# Shaping a minibinder against a PPC domain

An exposed protein surface poses an awkward chemical problem: a binder has to cover its greasy side chains without stranding the neighbouring polar groups away from water. The target here, a PPC domain-containing protein from Opisthokonta, presented such a mixture, with isoleucines and valines set among charged residues and polar loops.

Target sequence: MAEKQGFDFAIIPSNTTSYVLRVQPGQEIVGALTWFAKRARMRAGFVQTCVGSVSEAVIRMASATADTDQANHIKRVEGCHEIVSLVGTLAVDEDLSYKQHLHVCLSDKDGNTIGGHVISLKVFTTAEIVLGECKQLVFSRPHDPQTGYGELHVGARDPDGLDSTAHAPPSPKKPKEA

Starting binder, 73 residues: RTFMEKILDLLQNGAATREELIAAVEKYIAENEDRAKTIPEKDEVMFSKVMLHHLKDGESLQEIEYSAIAFLN

This is the structural model for those sequences.
């Protein structure tokens, strides 16, 4: 019989290194961040700050359970919007692919806001982005059977040298043994 | 595999031209738009329409690939 535990978060301190990039008009932010993370060999990235504007956004909205046959979660947001916030993490999986989990809040000319899970963001005039990298950590997104999605896993890099397990799939969290 | 997972494979392997991708996405939309019932089915049709728009607008196939990855996440 397994007992539920309380919180069991990994507590791993890390220094951060910052990177700065400017995404130019017509460029797409998710692709730019993926390109940058691959080129910089980032293993535990996050968006520290972002300011700018978009001409188009494609976002996934929260699910609505209302009686509508038009309940699409995917929305193409047309027209110029200010980026009020862009936040999220950049992870690298066991196959060395980069996976981002980003949320955005956008405002229109009247100050109305819309936001959600980012699929793409096309820059209107500029996007100035500061990325952080936790140099002592590795972010990955192994499949989580509880949710059915790849969920953030936080690991440490080996302080005594290359940790060969850093290139292997992370082990799933084991339930508490009875 | 979903349709978008198949498209992503084609993009990642360089196995399709832009015109082949447009034709495949157009065919998928035509066959599935009125039949999509569940939220995931409707989302895939809607994202396919977005991808078609981007393909015809001349976006690079690399940008198309990255947006497909983001959709499937």
């Amino acid at each position: 019989m397994a007992e539920k535990q309380g919180f069991d978060f990994a507590i791993i301190p890390s220094n951060t290194t910052s990177y700065v990039l400017r995404v130019q008009p017509g460029q797409e932010i998710v692709g730019a961040l993926t390109w940058f993370a691959k080129r910089a060999r980032m293993r535990a990235g996050f968006v520290q700050t972002c300011v700018g504007s978009v001409s188009e956004a494609v976002i996934r909205m929260a699910s609505a359970t209302a009686d509508t046959d038009q309940a699409n979660h995917i929305k193409r947001v047309e027209g110029c919007h200010e980026i009020v916030s862009l936040v999220g993490t950049l992870a690298v999986d066991e196959d060395l692919s980069y996976k981002q989990h980003l949320h955005v809040c956008l405002s229109d000319k009247d100050g109305n806001t819309i936001g959600g899970h980012v699929i793409s963001l096309k820059v209107f005039t500029t996007a100035e982005i500061v990325l952080g990298e936790c140099k002592q950590l590795v972010f990955s997104r192994p499949h989580d059977p509880q949710t059915g999605y790849g969920e953030l896993h936080v690991g440490a890099r080996d302080p005594d040298g290359l940790d060969s397990t850093a290139h292997a799939p992370p082990s799933p969290k084991k339930p508490k043994e009875a | 595999r979903t349709f978008m997972e198949k498209i992503l494979d084609l993009l990642q392997n360089g196995a399709a031209t832009r015109e082949e991708l447009i034709a495949a996405v157009e065919k998928y939309i035509a066959e599935n738009e009125d039949r999509a019932k569940t939220i995931p089915e409707k989302d895939e049709v809607m994202f396919s329409k977005v991808m078609l728009h981007h393909l015809k607008d001349g976006e690079s196939l690399q940008e198309i690939e990255y947006s497909a990855i983001a959709f499937l996440n």

The structures and binding outcomes described here came from computer prediction, and none was measured. A script chose the mutations, and each mutant was compared with its parent sequence, the best binder up to that point.

Mutant 1. His54→Gly/Glu59→Asp/Phe71→Leu changed three contacts. His54, on binder helix 3, had hydrogen-bonded to target Glu56, and loop residue Glu59 had paired with target Lys122. Phe71, on helix 4, had rested against target Ile74 and Ile119, its backbone bonded to target Arg60. The combination seemed highly unfavorable to predicted binding. No reliable binding mode emerged, and the blame could not be divided.

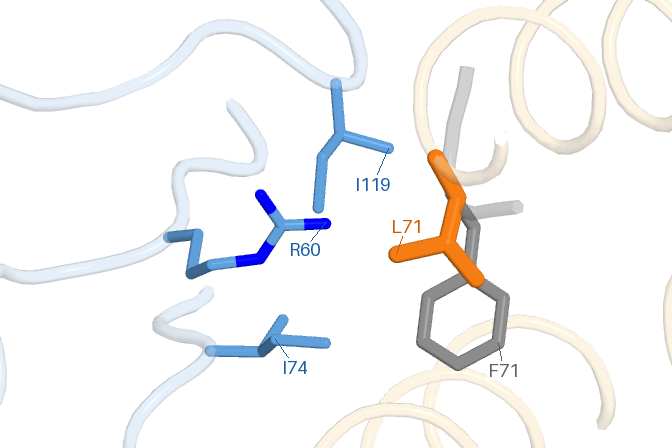
Phe71→Leu beside target Arg60, Ile74 and Ile119, with the old side chain gray, the new one orange and target residues blue. The close-ups each come from a single predicted structure, whose polar contacts are dashed; the discussion ignores those that don't recur across predictions.

Mutant 2. Asp43→Asn/Ser67→Gln altered both contact helices. Asp43, on helix 3, had lain against target His73 and Ile74, hydrogen-bonding to the histidine's backbone and side chain. Ser67 had only grazed target Ile119 and Ser120. As modelled, this mutant plausibly bound far worse. Its placement was uncertain, and either mutation could have been responsible.

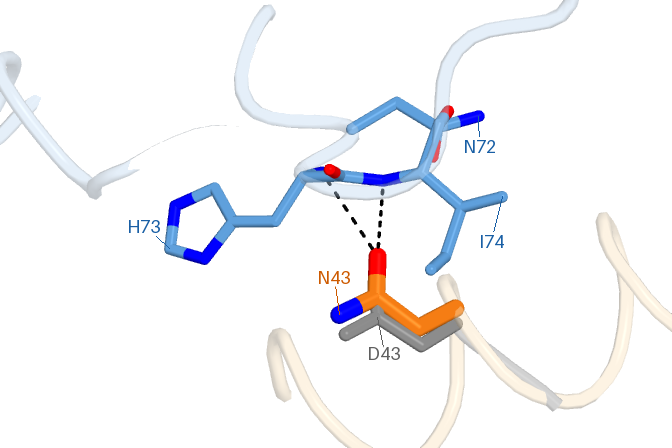
Asp43→Asn beside target Asn72, His73 and Ile74.

Mutant 3. Asp43→Asn alone replaced the carboxylate facing target His73 with a neutral amide. With it introduced, binding was predicted to weaken sharply, and no dependable complex formed. Since the shapes are similar, this parent sequence may have relied on aspartate's charge or its second hydrogen-bond acceptor.

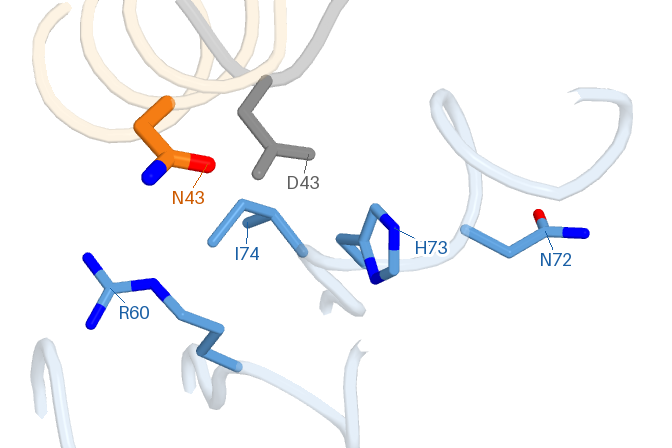
Asp43→Asn with target Arg60, Asn72, His73 and Ile74.

Mutant 4. Glu59→Gln/Ser67→Met/Phe71→Ala neutralized the partner of target Lys122, enlarged the serine near target Ser120 and removed the ring covering target Ile74 and Ile119. The set appeared very damaging to computed binding. Lost hydrophobic cover was a reasonable suspect, but there was no trustworthy structure to check.

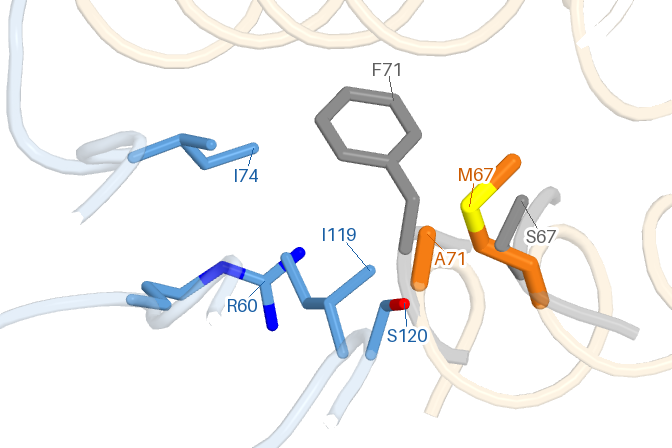
Phe71→Ala and Ser67→Met near target Arg60, Ile74, Ile119 and Ser120.

Mutant 5. Asp43→Leu/Asn73→Trp put hydrophobic groups at two polar positions. Asp43 had bonded to target His73, while the binder's terminal Asn73 had touched target Lys99 and bonded to the backbone of target Gln100. This binder plausibly bound much worse, by prediction, and could not be placed reliably. Leucine's inability to form side-chain hydrogen bonds may have contributed.

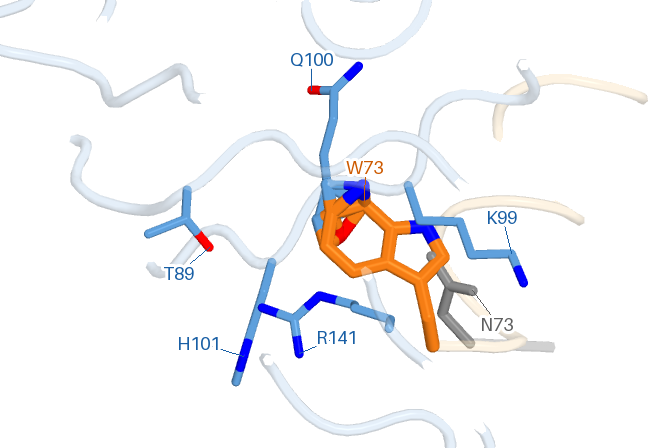
Asn73→Trp near target Lys99, Gln100 and His101.

Mutant 6. Asp43→Asn/Met46→Ala/Asn73→Ser neutralized the partner of target His73, trimmed a helix 3 methionine lying on target Ile74 and shortened the residue beside target Lys99. With these changes, binding was expected to weaken. The drop was smaller than with Asp43→Asn alone, and the uncertain complex did not explain why.

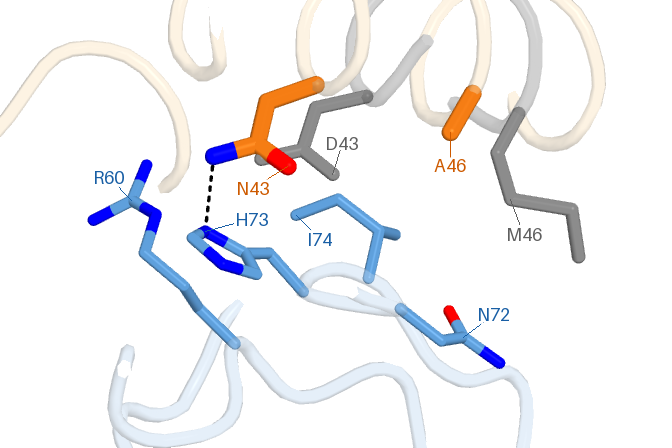
Asp43→Asn and Met46→Ala beside target Asn72, His73 and Ile74.

Mutant 7. Val50→Ile/Ser67→Asn enlarged a helix 3 valine touching target Val58 and Arg76, along with the serine that skimmed target Ile119 and Ser120. The pair seemed favorable to predicted binding, and this mutant became the parent sequence. Ile50 kept the same partners, Asn67 gained a hydrogen bond to target Glu28, and binder Glu59 no longer sat near the like charge of target Glu56. Fuller packing, the new bond or reduced repulsion could each have helped.

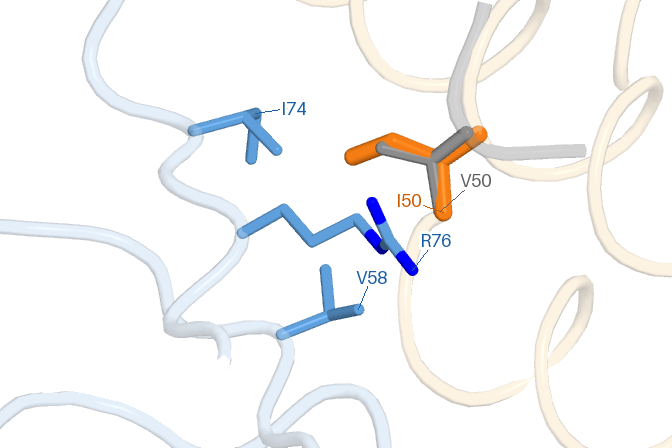
Val50→Ile with target Val58, Ile74 and Arg76.

Mutant 8. Asn73→Trp alone enlarged the terminal residue, which had leaned on target Lys99. In the model, the binder plausibly bound about as well as before, and the mutation was not kept. Tryptophan touched target Lys99 and Gly150, but the added contact apparently brought no net benefit.

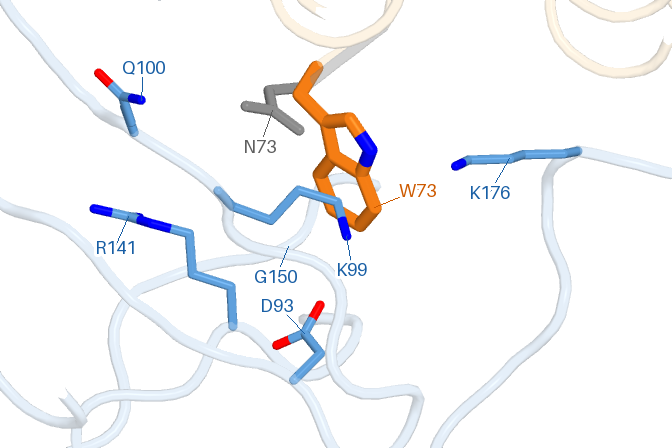
Asn73→Trp near target Lys99, Gln100, Arg141 and Gly150.

Mutant 9. Ile39→Tyr/Asp43→Arg/Phe71→Tyr enlarged two helix 3 residues touching target His73 and added a hydroxyl to the ring on target Ile74 and Ile119. Once these were introduced, predicted binding fell steeply, leaving no credible arrangement. Arginine probably could not replace aspartate's bonds to the target backbone, although its effect was not isolated.

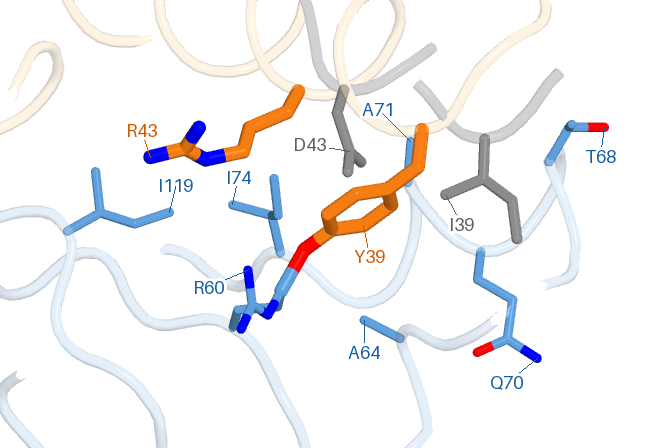
Ile39→Tyr and Asp43→Arg among target residues including Arg60, Ala71 and Ile74.

Mutant 10. Met46→Gln/Glu63→Asp/Tyr66→Ser spanned the interface. Met46 had touched target Asn72 and Ile74. On helix 4, Glu63 had bonded to the backbone of target Glu28, and Tyr66 had covered Gly31 and Thr34 on a target helix. The trio appeared to favor modelled binding and was carried forward. Gln46 kept its neighbours, Ser66 touched target Val30 and bonded to target Thr34, and the backbone of binder Ala70 gained a bond to target His117. Losing the bulky ring may have let helix 4 settle, outweighing Asp63's proximity to the negative target Glu28, but no single mutation could be credited.

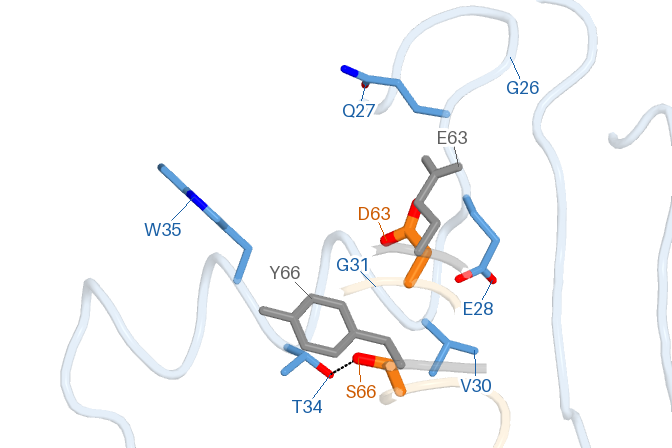
Tyr66→Ser and Glu63→Asp facing target Glu28, Val30, Gly31 and Thr34.

Mutant 11. Asp43→Gln lengthened and neutralized the residue bonded to the backbone of target His73. By prediction, this mutant plausibly bound worse. Gln43 still touched target His73 and Ile74 but lost the hydrogen bond, perhaps because it was too long. Binder Gln46 traded contact with target Asn72 for a bond to the backbone of target Ile74, apparently without compensating.

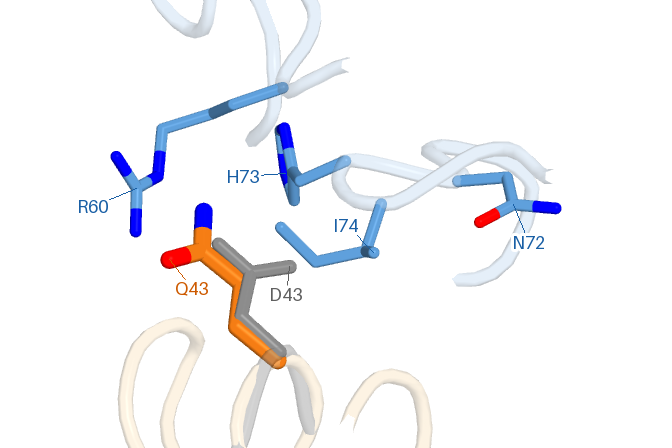
Asp43→Gln beside target Arg60, Asn72, His73 and Ile74.

Mutant 12. Asn73→Leu replaced the terminal asparagine, which in this parent sequence had bonded to the backbone of target Gln100. With leucine introduced, binding was predicted to improve, and the mutation was kept. Leu73 nestled against target Lys99 and His101. Given tryptophan's neutral result in an earlier parent sequence, a compact hydrophobic fit probably mattered more than bulk.

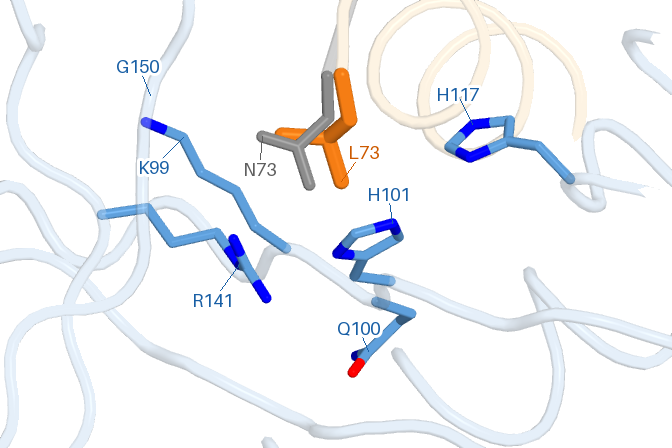
Asn73→Leu near target Lys99, Gln100 and His101.

Mutant 13. Asp43→Asn came up again, at an aspartate that now touched target Asn72, His73 and Ile74 and bonded to the histidine's backbone. It seemed inconsequential for predicted binding and was not adopted. Asn43 preserved that bond and the contact with target Ile74. The contrast with mutant 3 suggested that gains elsewhere had made the charge dispensable.

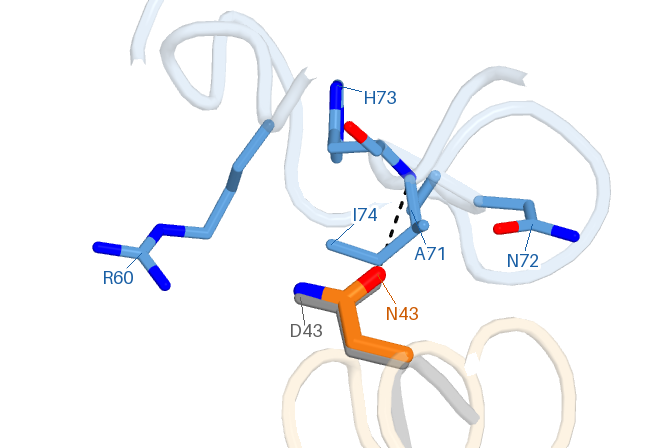
Asp43→Asn with target Arg60 and Ala71 through Ile74.

Mutant 14. His54→Lys/Ala70→Leu replaced the hydrogen-bond partner of target Glu56 and enlarged the alanine against target Ile119. As computed, the binder plausibly bound far worse. Lys54 bonded to target Ser120 instead, and Leu70 added contacts with target Val30, Gln100 and Val118. However, binder Ile50 and His53 lost target Arg76, and binder Ser66 lost target Val30. Leucine may have wedged the surfaces apart, or losing the histidine may have loosened helix 3.

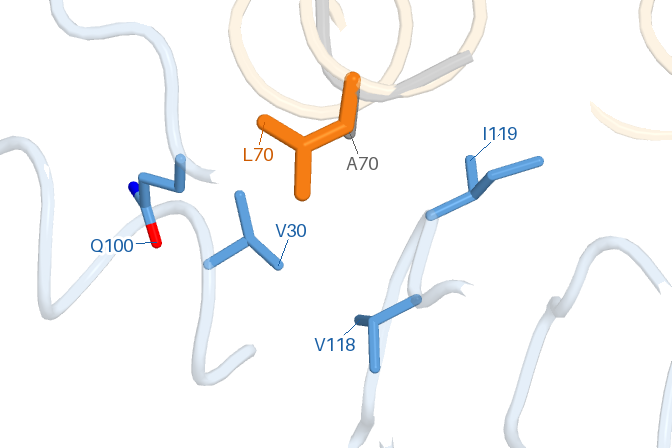
Ala70→Leu among target Val30, Gln100, Val118 and Ile119.

Mutant 15. Lys42→Arg/Ser66→Met changed a helix 3 lysine touching target Asn72 and the serine against target Val30. With both introduced, binding was expected to weaken. Arg42 bonded to the backbones of target Thr68 and Ala71, while Met66 lay on target Thr34. The new bonds did not secure a gain, possibly because position 66 preferred a small residue.

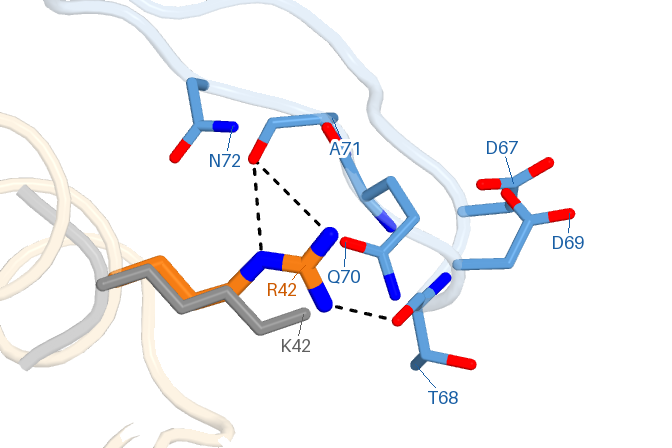
Lys42→Arg beside target residues Asp67 through Asn72.

Mutant 16. Lys42→Asp/Asp63→Glu/Phe71→Tyr reversed the charge beside target Asn72, lengthened the acid near target Glu28 and added a hydroxyl to the ring on target Ile74 and Ile119. The set seemed strongly unfavorable to modelled binding. The binder shifted, none of the new residues held a consistent contact, and binder Ile39 lost target His73. Repulsion from the acidic target loop or the cost of burying a hydroxyl might have been responsible.

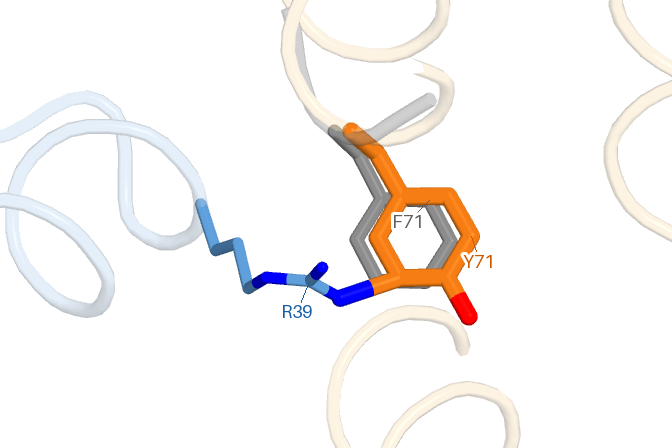
Phe71→Tyr with target Arg39, the old binder overlaid on the new pose.

Mutant 17. Asp63→Ser/Phe71→Ile removed the negative charge near target Glu28 and the ring on target Ile74 and Ile119. In the prediction, this mutant plausibly bound worse. Yet Ser63 bonded to target Glu28, Ile71 kept the ring's partners, and binder Asp57 gained a salt bridge to target Lys122. The contacts did not explain the decline, though isoleucine may have covered the patch less fully.

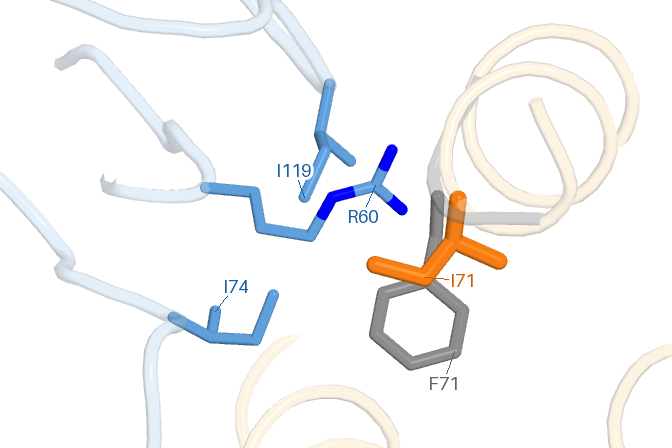
Phe71→Ile beside target Arg60, Ile74 and Ile119.

The best design was mutant 12, which carried Met46→Gln/Val50→Ile/Glu63→Asp/Tyr66→Ser/Ser67→Asn/Asn73→Leu. It had a confidently modelled interface and was predicted to bind far better than the starting binder.

Final sequence: RTFMEKILDLLQNGAATREELIAAVEKYIAENEDRAKTIPEKDEVQFSKIMLHHLKDGESLQDIESNAIAFLL

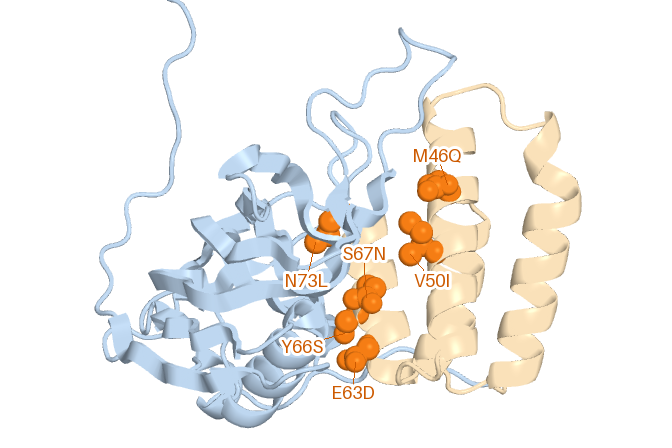
The final complex, with the target pale blue, the binder pale orange and side chains that differ from the start as orange spheres.

Against this target, the predictions favored a hydrophobic centre, with binder Phe47, Ala70 and Phe71 on target Ile119, Phe71 also covering target Ile74, and Ile50 on target Val58. Leucine suited the binder's end, beside target Lys99 and His101, and was the only mutation to help in isolation.

Around that centre, the favored design placed polar partners: binder His53 with target Arg76, His54 with target Glu56, Glu59 with target Lys122 and Asn67 with target Glu28. Binder position 43 did best with a short side chain bonding to the backbone of target His73. Aspartate served throughout, whereas asparagine was tolerated only in the improved interface.

The predictions argued against a longer side chain at position 43. Every mutant that replaced Phe71 or enlarged Ala70 or Ser66 also fared worse, although those mutations always came with others. Extra contacts at one residue were a poor guide when contacts elsewhere slipped away.